# Interface edits in a minibinder against cytolethal distending toxin C

The starting design is a helical, 63-residue minibinder that cannot be placed reliably on its target, bacterial cytolethal distending toxin C. All structures, and all gains, losses and unchanged outcomes, are computed rather than measured.

Target sequence: MKKIITLFFMFITLAFATPTGDLKDFTEMVSIRSLETGIFLSAFRDTSKDPIDQNWNIKEIVLSDELKQKDKLADELPFGYVQFTNPKESDLCLAILEDGTFGAKSCQDDLKDGKLETVFSIMPTTTSAVQIRSLVLESDECIVTFFNPNIPIQKRFGIAPCTLDPIFFAEVNELMIITPPLTAATPLE

Starting binder sequence: SSEMFERLKEIIENEFDSLTYGEVHELAQLIQQLPGEERKELLKLYYRALWKRFFRRLFGRNQ

The two are predicted to dock like this:
Amino acid sequence: MKKIITLFFMFITLAFATPTGDLKDFTEMVSIRSLETGIFLSAFRDTSKDPIDQNWNIKEIVLSDELKQKDKLADELPFGYVQFTNPKESDLCLAILEDGTFGAKSCQDDLKDGKLETVFSIMPTTTSAVQIRSLVLESDECIVTFFNPNIPIQKRFGIAPCTLDPIFFAEVNELMIITPPLTAATPLE
Amino acid sequence: SSEMFERLKEIIENEFDSLTYGEVHELAQLIQQLPGEERKELLKLYYRALWKRFFRRLFGRNQ
């Protein structure tokens, strides 16, 4: 049993390894910036000095039928699901926590407990910008920037009801851009 | 209207990856002009095509 499972994982890894080398070096790690503010979306900005921690890998995931039923917009918005993982630790995901703050938690634990605080649906627009929809609560809220002069600009991210307009997204504060990773754009040392 | 539906469907299925952002925007405007069920069906195809195009460009998939 265990030997068969090990060989199976080796064959699966070899089957999918052929194109990933080139993609991993360039396209797996990205930064996410608000179109409104230009500020990076990060769970670690205040607690990490490593610029790699300001970046993400985007991981496509498939939800079980039970978990997919928690997406109240699944029939209307047939987009896939993703998790945003830390480039250095693949089980560390961007999360919208119960207190409404952005943080990080285990990707696997979130799926097992069914909270889906780490699960998002990227919704492309008619531009290069995207909306990032969270599956928390009623699954109808998007990552936004907001104005509050009492909060540092780096922390002015929250969630609010998505604008669902196939022609325009009138609200610039819910538009995000996927950009090259910070390590590629920021000189080291 | 049925002719418009079939033409827009063909564009979404066969030509979407070659469209400019301006052409994608015009396609969305044309879909909005269709009645009820035709509009809903094309919007689902349109959103799925948007998502597949985004993922290919993000991950560098050439298919």
């Amino acid at each position: 049993m265990k030997k068969i499972i090990t060989l199976f994982f080796m064959f699966i890894t070899l089957a999918f390894a052929t194109p990933t080398g080139d993609l991993k070096d360039f396209t797996e790690m990205v930064s996410i910036r608000s179109l409104e503010t230009g500020i990076f979306l990060s769970a670690f900005r205040d607690t990490s000095k490593d610029p790699i921690d300001q970046n993400w890998n985007i991981k496509e995931i498939v939800l079980s039928d039970e978990l997919k039923q928690k997406d109240k917009l699944a029939d209307e918005l047939p987009f896939g699901y993703v998790q945003f993982t830390n480039p250095k630790e693949s089980d560390l995901c961007l999360a919208i926590l119960e207190d409404g703050t952005f943080g990080a938690k285990s990707c696997q634990d979130d799926l097992k407990d069914g909270k889906l605080e780490t699960v998002f649906s990227i919704m492309p627009t008619t531009t290069s910008a995207v909306q990032i929809r969270s599956l928390v609560l009623e699954s109808d809220e998007c990552i936004v920037t907001f104005f509050n002069p009492n909060i540092p600009i780096q922390k002015r991210f929250g969630i609010a009801p998505c604008t669902l307009d196939p022609i325009f997204f009138a609200e610039v504060n819910e538009l995000m851009i996927i950009t090259p990773p910070l390590t590629a754009a920021t000189p080291l040392e | 209207s049925s002719e418009m539906f079939e033409r827009l469907k063909e564009i979404i299925e066969n030509e979407f990856d070659s469209l400019t952002y301006g052409e994608v925007h015009e396609l969305a405007q044309l879909i909005q002009q269709l009645p009820g069920e035709e509009r809903k069906e094309l919007l689902k195809l349109y959103y799925r095509a948007l998502w597949k195009r985004f993922f290919r460009r993000l991950f560098g998939r050439n298919q």

Each variant adds one edit to the best design so far and is compared with it.

## The far end of binder helix 3

F54L replaces binder Phe54, whose contacts are undefined at the start. Incorporating it is predicted to reduce affinity, so Phe54 stays. The variant also lacks a reliable placement, leaving no contacts to explain the result.

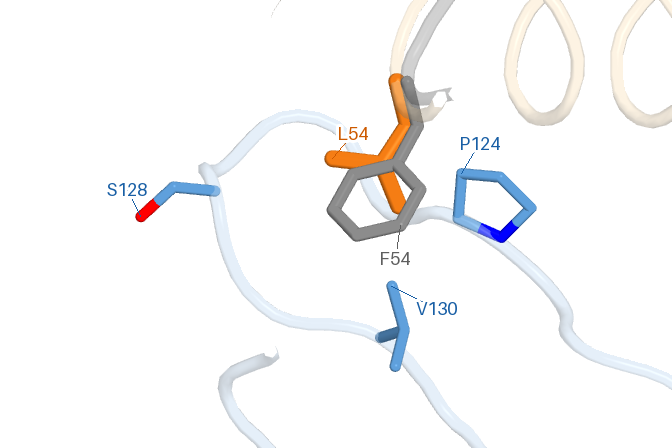
F54L near target Pro124 and Val130, with the old binder overlaid on the new pose (old side chain gray, new orange, target residues blue). These views use one predicted model apiece and draw its polar contacts as dashes; the text counts only contacts that most of the models share.

F55Y adds a hydroxyl to binder Phe55, whose partners are likewise unknown. The variant is predicted to bind better and is carried forward. A defined pose emerges, with Tyr55 lying against target Gly80, Val82 and Ile122. Its hydrogen bonds to the Gly80 and Ile122 backbones may help settle the binder.

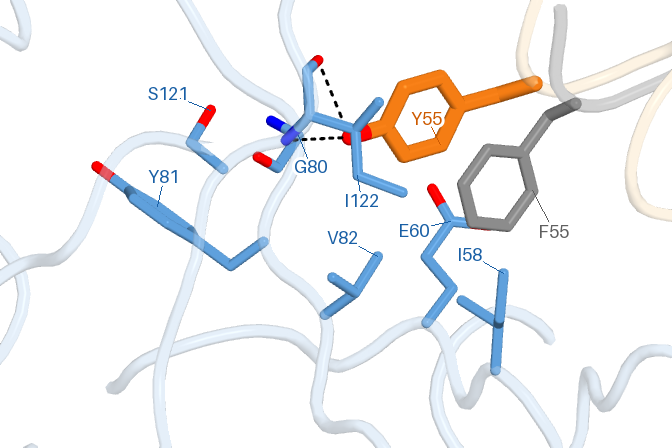
F55Y beside target Gly80, Val82 and Ile122.

Y55A removes that ring and its hydrogen bonds to the target backbone. The modelled hold becomes tighter, and the edit is kept. Ala55 makes no lasting contact, but the binder shifts: its Gln29 meets target Ile167 and its Gln32 hydrogen-bonds to target Asp165, while its Phe59 leaves target Phe26. A small side chain may permit better seating overall.

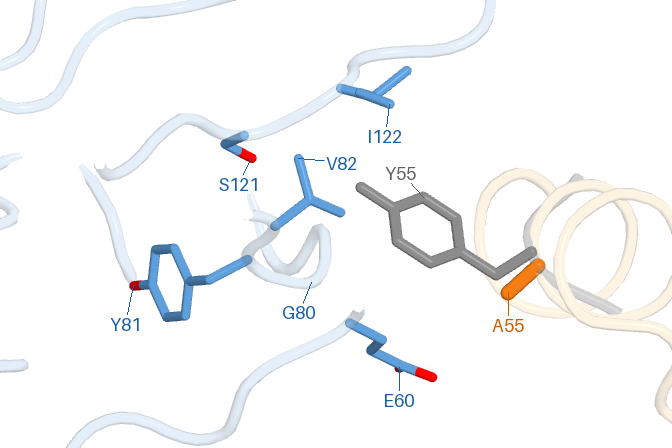
Y55A beside target Gly80, Val82 and Ile122.

## The facing surfaces of helices 2 and 3

A28N puts an amide in helix 2, where binder Ala28 grazes target Pro166 and Ile167. Relative to the best design so far, predicted binding is far worse, and Ala28 stays. No dependable pose remains, perhaps because a larger, polar group fits poorly against these nonpolar residues.

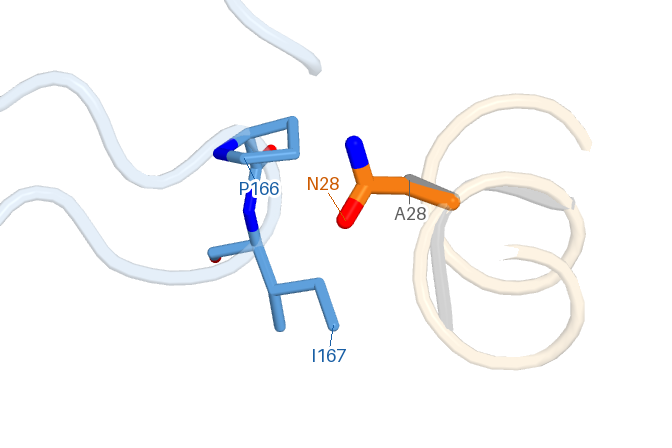
A28N overlaid on the earlier pose, near target Pro166 and Ile167.

F59V shrinks binder Phe59, which rests against target Ile58 and Glu60. The edit is expected to make binding much worse and is dropped. Val59 has no steady partner, and in the shifted pose binder Arg48 leaves target Pro78 and binder Arg61 loses its salt bridge to target Glu60. Valine probably lacks the ring's reach.

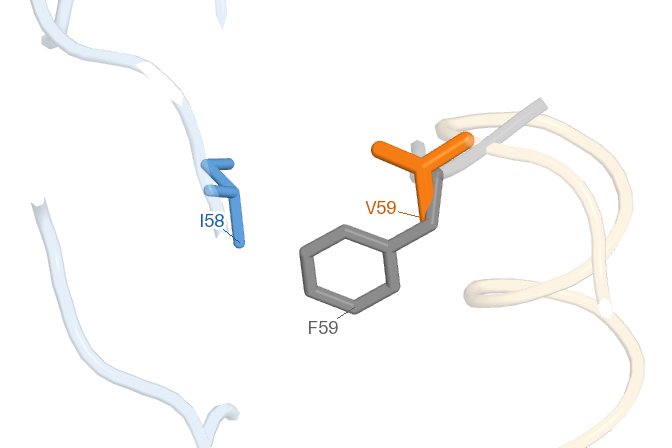
F59V near target Ile58, with the old binder overlaid on the new pose.

Y47D replaces binder Tyr47, which lies on target Leu77, Pro78, Phe79 and Pro166. For predicted binding it is strongly detrimental, so Tyr47 remains. The placement becomes uncertain, plausibly because a short, charged side chain cannot cover this hydrophobic patch.

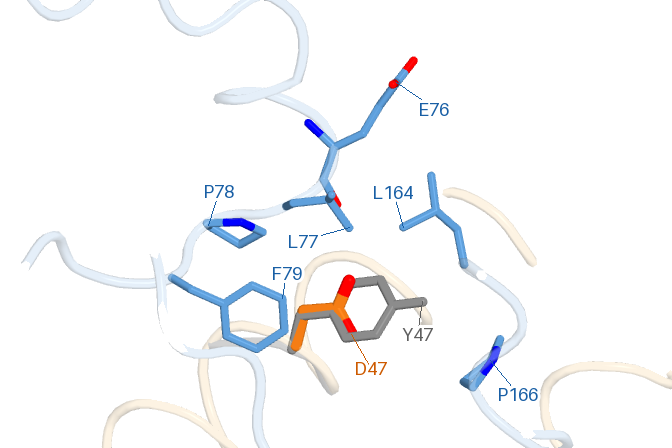
Y47D overlaid on the earlier pose, near target Leu77, Pro78, Phe79 and Pro166.

Y21N alters helix 2 where binder Tyr21 leans on target Thr126 and Thr127. Incorporating it is predicted to boost affinity, and it is carried forward. Asn21 only brushes Thr126, the pose shifts, and binder Tyr47 leaves target Pro166. These reduced contacts do not explain the gain.

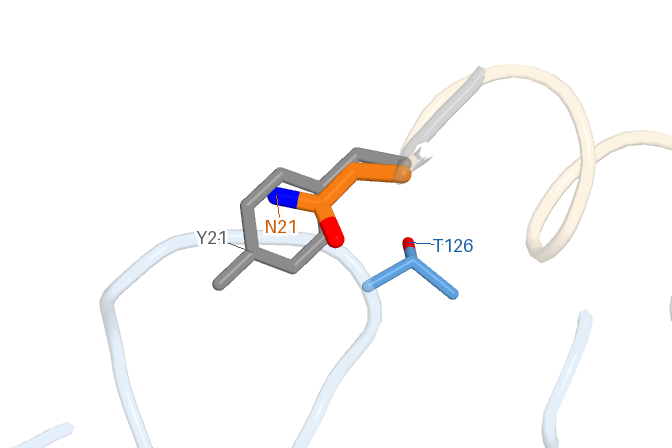
Y21N near target Thr126, with the old binder overlaid on the new pose.

W51E replaces binder Trp51, which spans target Phe79, Gly80, Ile122 and Pro124. The variant is computed to perform far worse and is discarded. It has no reliable pose, and a carboxylate is probably costly to bury on this largely nonpolar surface.

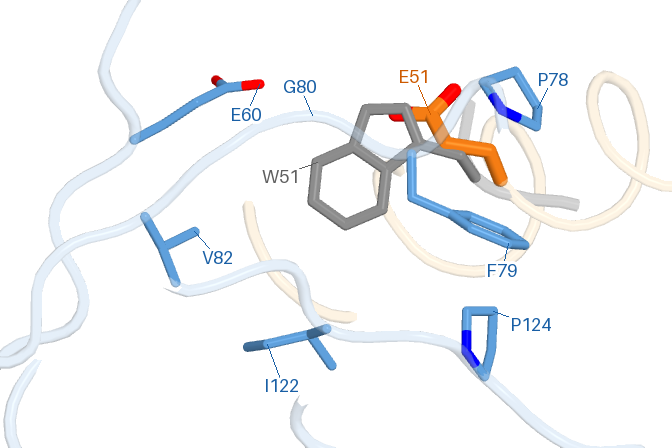
W51E with target Phe79, Gly80, Ile122 and Pro124.

A28L enlarges binder Ala28, still in light contact with target Pro166 and Ile167. The modelled hold is much looser, and alanine is retained. Leu28 reaches Pro166, but the binder moves: its Gln32 loses target Asp165 and Ile167, and its Trp51 loses target Pro124. Together with A28N, this suggests limited room regardless of polarity.

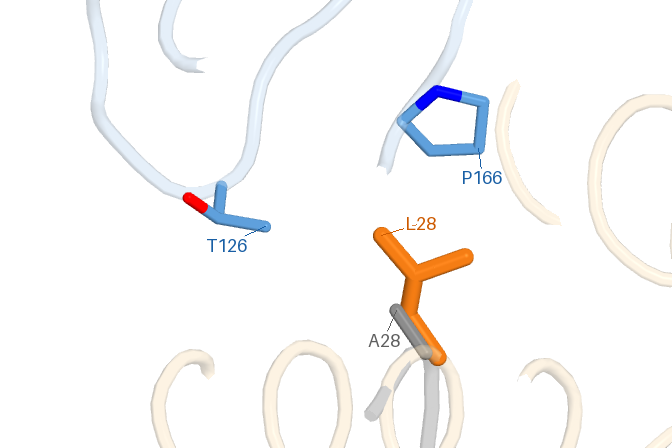
A28L near target Thr126 and Pro166.

W51G removes the binder side chain covering target Phe79, Gly80, Ile122 and Pro124. Predicted binding falls far below that of the best design so far, and Trp51 stays. The pose is again undefined, now without an added charge, suggesting that the indole's broad packing itself matters.

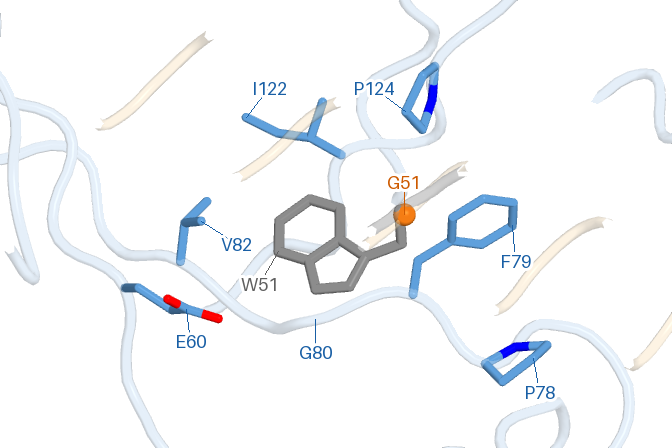
W51G overlaid on the earlier pose, near target Phe79, Ile122 and Pro124.

## The approach to helix 2

L19I changes binder Leu19, a loop residue with no persistent target contact. The variant is expected to bind about the same and is not adopted. Ile19 also has no steady partner, consistent with a conservative swap outside the interface.

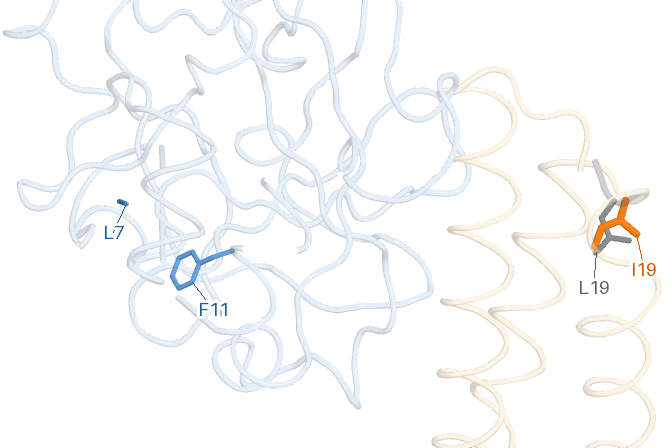
L19I with target Leu7 and Phe11.

H25A trims binder His25, which touches and hydrogen-bonds to target Thr126. For predicted binding the edit is roughly neutral, and His25 stays. Ala25 still touches Thr126 without the hydrogen bond, and binder Gln32 loses its bond to target Asp165. Neither bond appears essential.

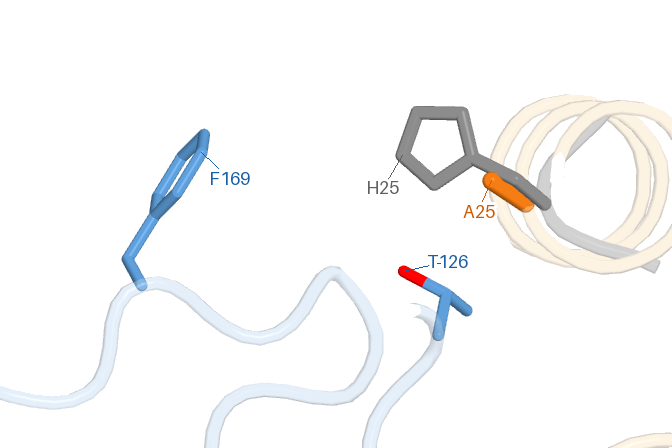
H25A near target Thr126 and Phe169.

## Helix 3 and the adjoining tail

F59R puts a charge in place of binder Phe59, now nestled against target Asp25, Phe26, Thr27, Ile58 and Glu60. Incorporating it is predicted to reduce affinity sharply, so it is dropped. Arg59 hydrogen-bonds to the backbone of target Asp22, and the shifted binder gains other contacts. However, its Leu58 leaves target Thr27 and Ile58, and its Arg61 salt bridge breaks. As with valine, losing the ring seems to unseat this end.

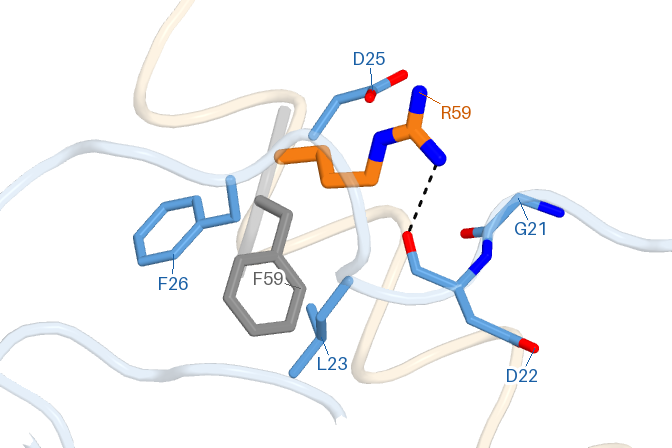
F59R near target Asp22, Asp25 and Phe26, with the old binder overlaid on the new pose.

R61W replaces binder Arg61, which pairs with target Glu60 and hydrogen-bonds to the backbone of target Lys24. The variant is predicted to perform far worse, and Arg61 stays. Trp61 lies across target Ile58, Lys59, Glu60 and Val82, but binder Leu58 and Phe59 lose contacts as the pose moves. The new packing apparently cannot offset these losses and the broken salt bridge.

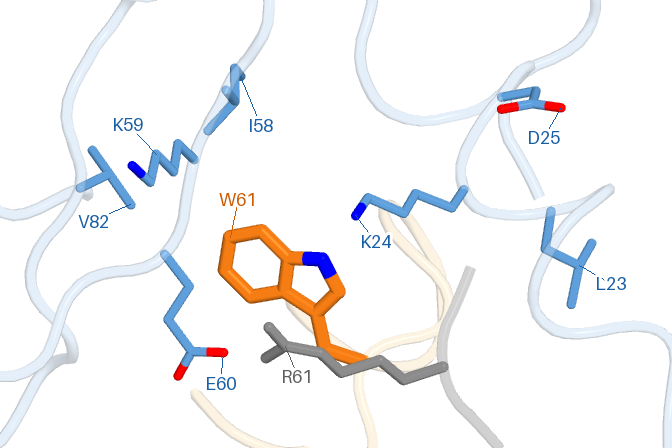
R61W with target Lys24, Ile58, Lys59, Glu60 and Val82.

Y46T shortens binder Tyr46, which only skims target Thr126. The modelled hold tightens, and the edit is kept. Thr46 has no steady contact, but binder His25 and Ala28 settle onto target Ile167, with His25 hydrogen-bonding to its backbone, while binder Gln32 releases target Asp165 and Ile167. The gain may come indirectly from reseating helix 2.

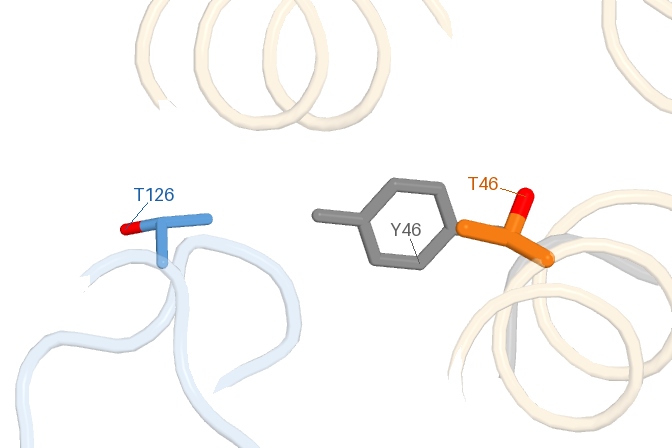
Y46T near target Thr126.

## The interface as a whole

The best design overall carries Y21N, Y46T and F55A, the last reached through tyrosine. It has a confidently modelled interface and is predicted to bind far better than the start.

Final binder sequence: SSEMFERLKEIIENEFDSLTNGEVHELAQLIQQLPGEERKELLKLTYRALWKRFARRLFGRNQ

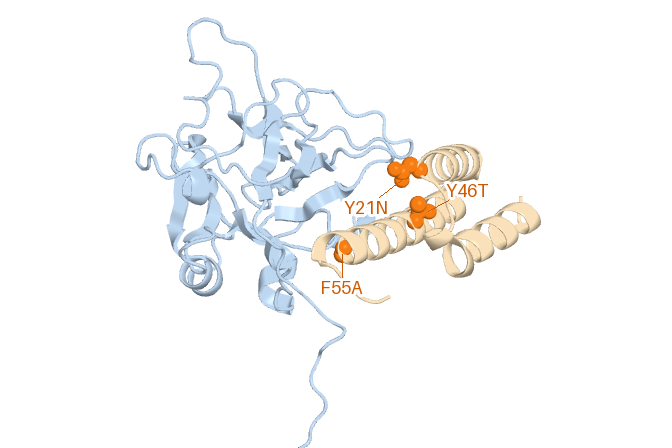
The final complex, with the target pale blue, the binder pale orange and the side chains changed by Y21N, Y46T and F55A as orange spheres.

The predictions favor an aromatic face on binder helix 3: Tyr47 on target Leu77 to Phe79, Trp51 and Phe54 around target Ile122 and Pro124, and Phe59 against target Phe26 and Ile58. Binder Arg61 adds a positive charge opposite target Glu60. On helix 2, binder position 28 suits a small alanine beside target Ile167, while position 25 tolerated alanine in the pose where it was tried.

They also favor smaller residues in place of rings at binder positions 21, 46 and 55, even at the cost of direct contacts. They disfavor enlarging Ala28, trading the Arg61 salt bridge for bulk, and replacing the anchoring aromatics with smaller or charged side chains.